# Substitutions in a minibinder against a DUF6455 domain-containing protein

The binder covered a mostly helical surface of the target, a DUF6455 domain-containing protein, where aromatic and aliphatic side chains lay among charged and polar ones. It was a 64-residue minibinder with three helices.

Target sequence: MLDTRPNQPLGDEKEHYWLVQRMAQANGTDLVAAVDAGLLTQADWAGMVQRCRGCQWAEGCQRWLDRPVDALRETPEACVNHAWFAELQDWLRE

Starting binder sequence: QPKLDLAEHFRLLSSEADQKKFDKAFDKSYDEARKETGNSDFSDEELIEIWESAFLRYLKAVKQ

All structures and binding effects described here were computed, and none was measured at the bench. Each design was made from the incumbent, the best design up to that point.

## 1. L12Q+D23N+W51E

Binder L12 had no steady partner, D23 lay against target K14 and hydrogen-bonded to W18, and binder W51 rested on target Y17, A46 and V49. The combined change was predicted to hurt binding and was dropped. The binder could no longer be placed reliably, and this design alone could not show which substitution was responsible.

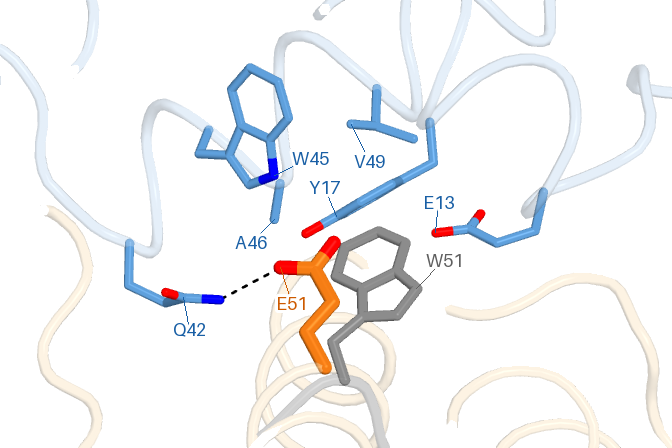
W51E near target Y17, W45, A46 and V49, with the old side chain gray, the new one orange and target residues blue. Here and below, any dashes link polar atoms that lie close in one sampled model; the discussion ignores those that don't recur across predictions.

## 2. W51E

Only the binder tryptophan covering target Y17, A46 and V49 was replaced. Owing to W51E, the modelled complex weakened, and the starting design remained the incumbent. This substitution alone sufficed to leave the binding geometry uncertain, probably because it exchanged a broad ring for a charge on a nonpolar patch.

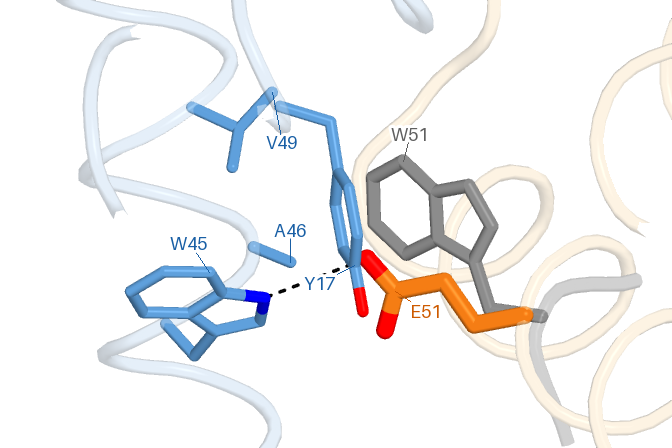
W51E with target Y17, W45, A46 and V49.

## 3. R11S+L13I+E52P

Binder R11 touched target V32 and formed a salt bridge with D36. Binder L13 met target W18, while E52 grazed target Q42. In this variant, predicted recognition of the target was poorer, and it was set aside. No dependable arrangement emerged. A proline in helix 3 or the loss of the salt bridge could have contributed, but neither was isolated.

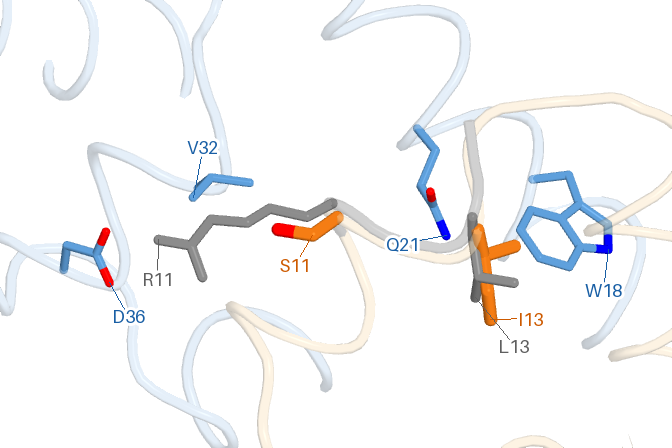
L13I and R11S with target W18, Q21, V32 and D36.

## 4. H9Q+Y30R+E52Q

Binder H9, in helix 1, hydrogen-bonded to target Y17; Y30, in helix 2, leaned on target E13; and E52, in helix 3, just reached target Q42. All told, the variant was predicted to bind the target more strongly, and it became the incumbent.

R30 formed salt bridges with target D12 and E13, though it sat near the like charge of K14. Both glutamines made only glancing contact. Elsewhere, binder L6 gained target L40 and binder D41 paired with target R53. Better charge matching was one possible explanation, but no single substitution could take the credit.

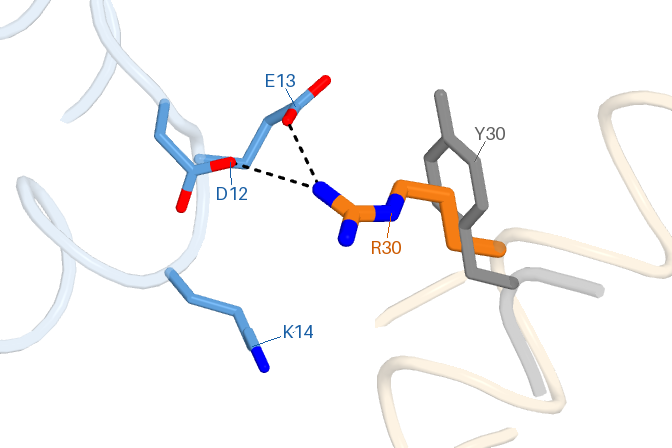
Y30R with target D12, E13 and K14.

## 5. F22N+S43N+F55Y

Binder F22, in helix 2, lay on target Y17 and W18, while loop residue S43 and helix 3 residue F55 skimmed target Q50 and Y17, respectively. The change was computed to be roughly neutral for binding and was not kept. N22 scarcely reached W18, and N43 and Y55 had no stable partners. New contacts elsewhere, including binder Q9 against target Y17, may have offset the lost ring.

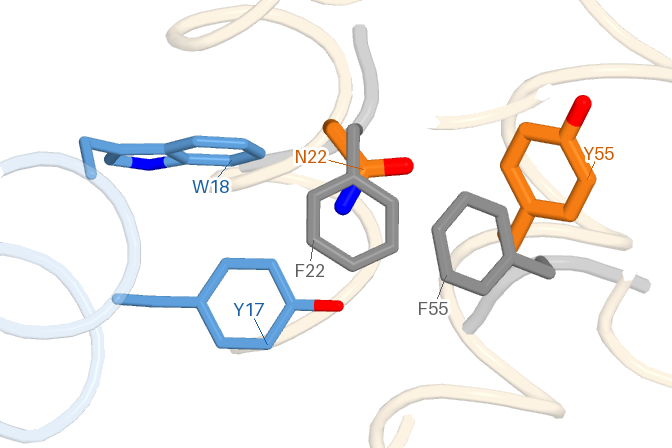
F22N and F55Y with target Y17 and W18.

## 6. D5S

Binder D5, in the loop before helix 1, made no lasting contact with the target. Owing to D5S, the predicted complex strengthened, and the substitution was carried forward. S5 had no steady partner either, but binder L6 gained target T41, Q9 hydrogen-bonded to target Q42, and L13 reached target Y17. The effect seemed indirect: serine often caps the start of a helix and may have adjusted how helix 1 sat.

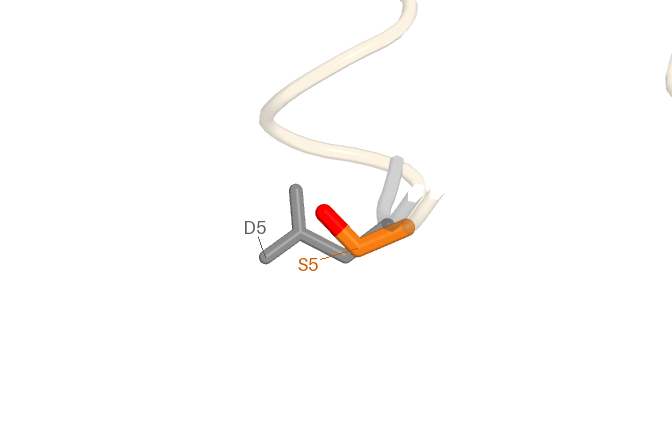
D5S, with no target residue near enough to be drawn.

## 7. D23N

Binder D23, in helix 2, touched target K14 and W18 and hydrogen-bonded to the latter. In the D23N variant, modelled recognition of the target was intact, at about the same level, and the incumbent stayed. Asparagine preserved these contacts, suggesting that shape and hydrogen bonding mattered more here than charge.

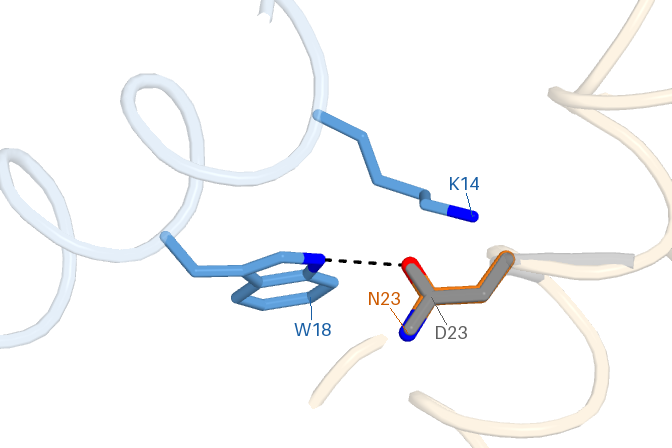
D23N with target K14 and W18.

## 8. W51E

In this incumbent, binder W51 spanned target Y17, W45, A46 and V49. All told, the W51E variant was expected to bind more weakly and was discarded. Glutamate retained only Y17, although binder L47 picked up target V49. As in design 2, a carboxylate appeared to be a poor replacement for a large hydrophobic surface.

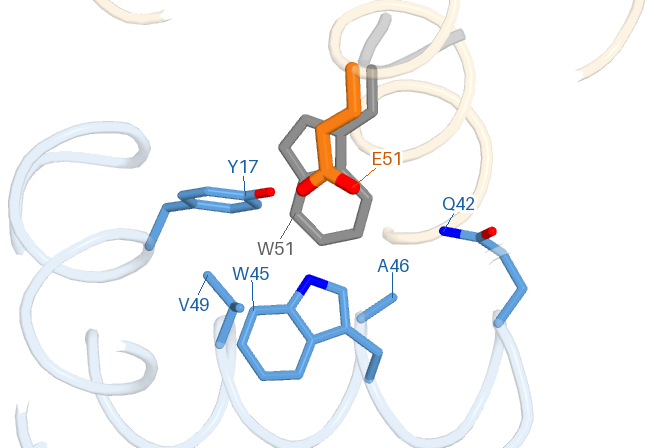
W51E with target Y17, Q42, W45, A46 and V49.

## 9. L13F

Binder L13, in helix 1, nestled against target Y17 and W18. The L13F change hurt predicted binding and was not adopted. Phenylalanine held W18 but lost Y17, perhaps because its larger, rigid ring could not fit against both aromatics.

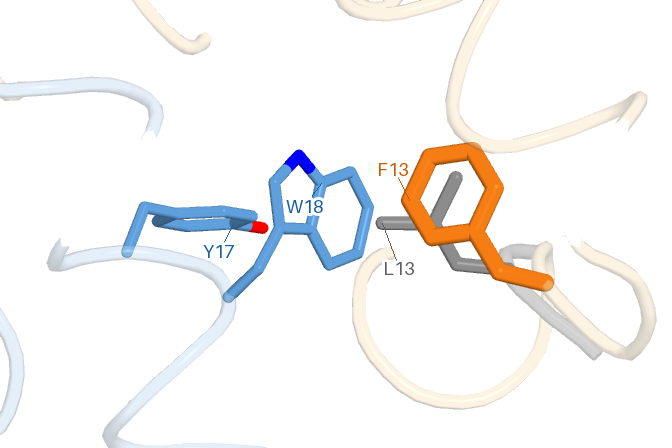
L13F with target Y17 and W18.

## 10. L47M

Binder L47, in helix 3, contacted target E13 and Q50. Owing to L47M, the computed complex weakened, so leucine stayed. Methionine touched only E13. Branched leucine probably filled this space better than a flexible, unbranched chain.

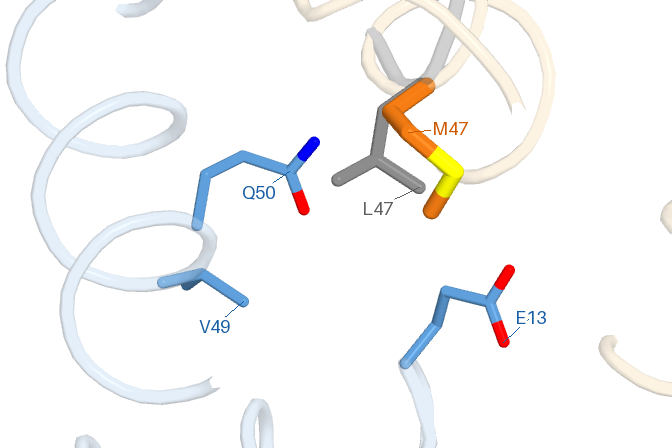
L47M with target E13, V49 and Q50.

## 11. A7V+R30K+D44N

Binder A7 touched target V35, R30 paired with target D12 and E13, and D44 met target A46 while hydrogen-bonding to Q50. In this variant, recognition was predicted to be poorer, and the incumbent held.

V7 added target V32, K30 kept only the E13 salt bridge, and N44 kept only the Q50 hydrogen bond. Along helix 1, binder L6, F10 and R11 lost target T41, V35 and D36, respectively. The bulkier valine may have nudged that helix, but its effect could not be separated from the others.

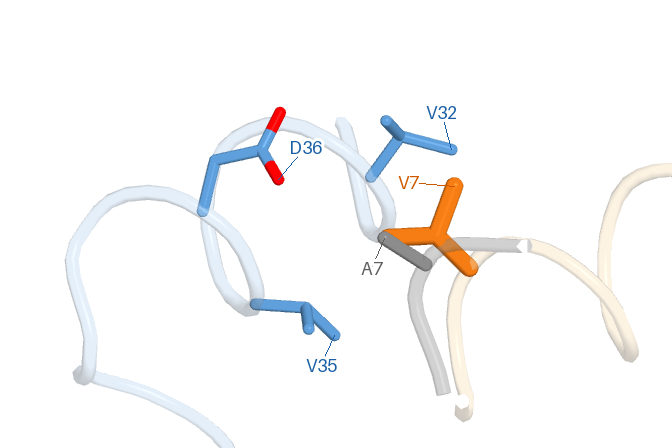
A7V with target V32, V35 and D36.

## 12. Q9H+R30Q+Q52E

Binder Q9 hydrogen-bonded to target Q42, which binder Q52 also brushed, and R30 bridged to target D12 and E13. All told, the variant bound more weakly in the prediction and was rejected. H9 recovered its hydrogen bond to target Y17, Q30 hydrogen-bonded to both acidic residues, and E52 stayed peripheral. Binder L6 and F10 both lost target L40, so poorer seating of helix 1 was a plausible cause.

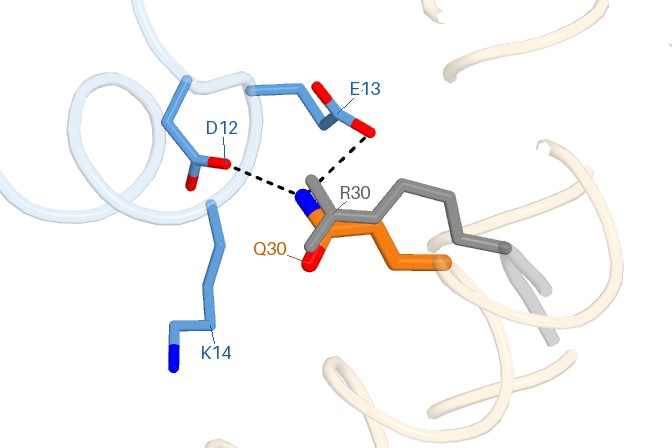
R30Q with target D12, E13 and K14.

## 13. L6Y

Binder L6, early in helix 1, sat among target V35, L40, T41, Q42 and W45. The L6Y change was modelled as hurting binding and was dropped. Tyrosine hydrogen-bonded to the backbone of target L40, T41 and Q42 but gave up packing against L40 and W45. Binder Q9, F10 and L13 also lost contacts. The new polar bonds apparently did not repay the loss of a snug hydrophobic fit.

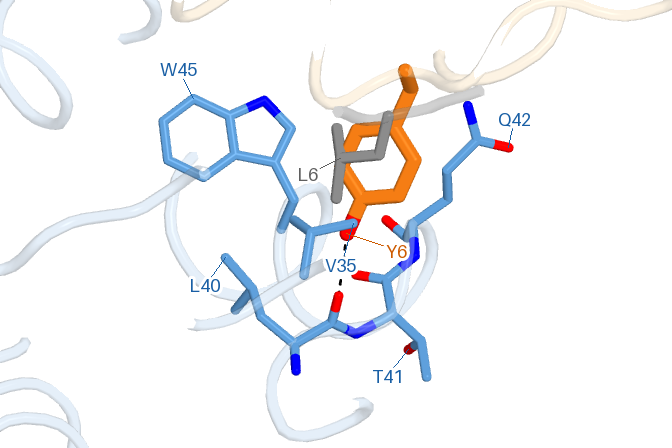
L6Y with target V35, L40, T41, Q42 and W45.

## 14. W51M

The indole of binder W51 covered target Y17, W45, A46 and V49. Owing to W51M, the complex was predicted to weaken, and tryptophan was retained. Methionine kept all but V49, which binder L47 now touched, and binder R30 lost its salt bridge to target E13. Taken with W51E, this suggested that the patch called for a broad ring as well as nonpolar character.

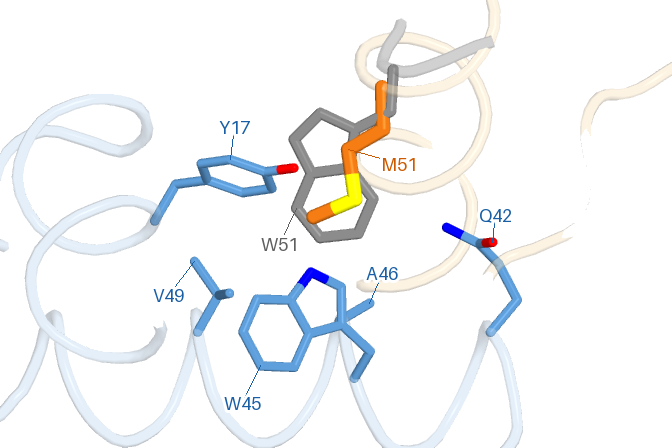
W51M with target Y17, Q42, W45, A46 and V49.

## 15. L13I+R30K+F55I

Binder L13 rested on target Y17 and W18, R30 paired with target D12 and E13, and F55 grazed target Y17. In this variant, computed recognition was poorer, and nothing was carried forward. Both isoleucines kept their predecessors' partners, whereas K30 lost D12. Binder loop residues D41 and F42 also lost their bonds to target R53 and Q50. These polar losses might have mattered, though no substitution could be singled out.

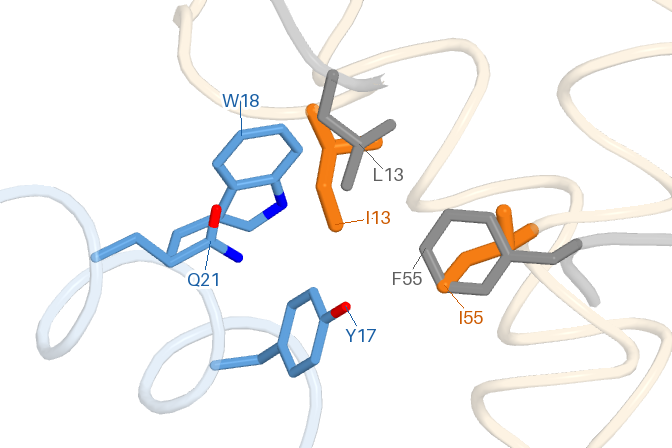
L13I and F55I with target Y17, W18 and Q21.

## 16. D27Q

Binder D27, in helix 2, formed a salt bridge with target K14. All told, the D27Q variant was expected to bind more strongly, and it became the incumbent.

Glutamine lay against K14 without the charge pairing. Nearby, binder F26 moved from target E13 to Y17, R34 gained a salt bridge with target D12, and R30 traded its salt bridge with target E13 for simple packing. Removing a negative charge may have helped helix 2 settle beside these acidic residues.

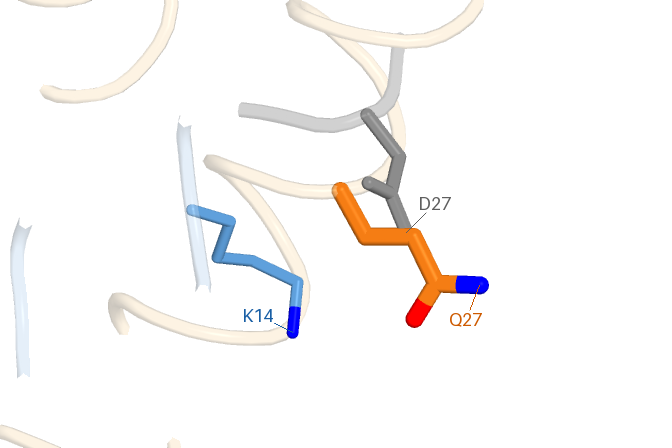
D27Q with target K14.

## 17. L13F

Binder L13 still contacted target Y17 and W18 in the new incumbent. The L13F change was predicted to hurt binding severely and was discarded. This time the binder had no reliable placement. Crowding by the larger ring would fit both results, but the contacts did not explain why the penalty exceeded that in design 9.

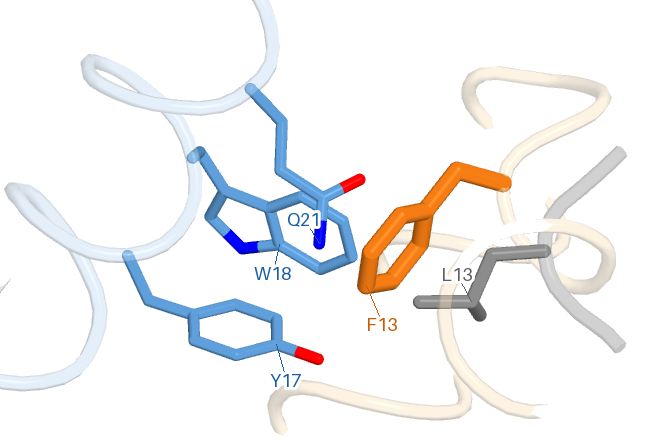
L13F with target Y17, W18 and Q21.

## 18. R30G

Binder R30 paired with target D12, lay along E13 and sat close to the positive K14. With R30G, the modelled complex stayed about as strong as before, and the incumbent was unchanged. Glycine hardly reached E13, binder R34 lost its bridge to target D12, and binder F26 regained target E13. Arginine thus looked dispensable in this background, perhaps because repulsion from K14 offset its salt bridge. This also cautioned against crediting Y30R alone for design 4.

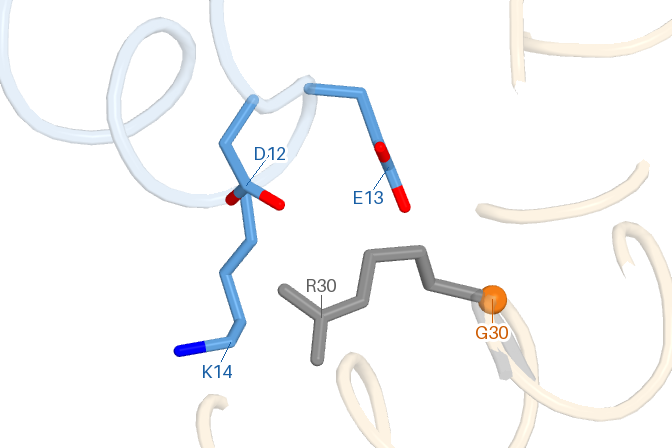
R30G with target D12, E13 and K14.

## The final design and what this target favors

The best design overall was design 16, carrying D5S+H9Q+D27Q+Y30R+E52Q. It was predicted to bind far better than the start, with a confidently modelled interface.

Final binder sequence: QPKLSLAEQFRLLSSEADQKKFDKAFQKSRDEARKETGNSDFSDEELIEIWQSAFLRYLKAVKQ

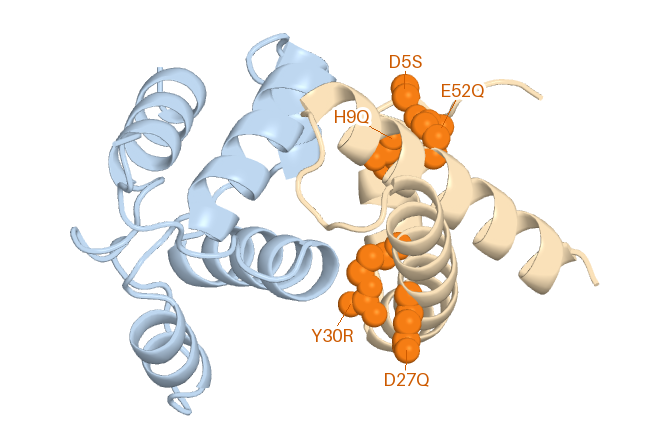
The whole final complex, with the target pale blue, the binder pale orange and side chains that differ from the start as orange spheres.

The predictions favored closely fitted hydrophobic side chains: binder W51 across target Y17, W45, A46 and V49; L6 among target V35, L40 and W45; L13 against target Y17 and W18; and L47 beside target E13, V49 and Q50. Binder F10 and I48 also lined the interface, and R11 paired with target D36, but none of these was tested alone.

Around that core, the predictions favored neutral polar residues in the binder: serine at 5, glutamine at 27 against target K14, and glutamines at 9 and 52 when introduced together with R30. Position 23 accepted either aspartate or asparagine as a hydrogen-bond partner for target W18. Arginines at 30 and 34 complemented target D12 and E13, although position 30 tolerated glycine.

The substitutions to avoid, by these predictions, were tyrosine at binder position 6, phenylalanine at 13, methionine at 47, and glutamate or methionine at 51. Preserving the fit of these core side chains appeared to matter more than adding hydrogen bonds or keeping every salt bridge.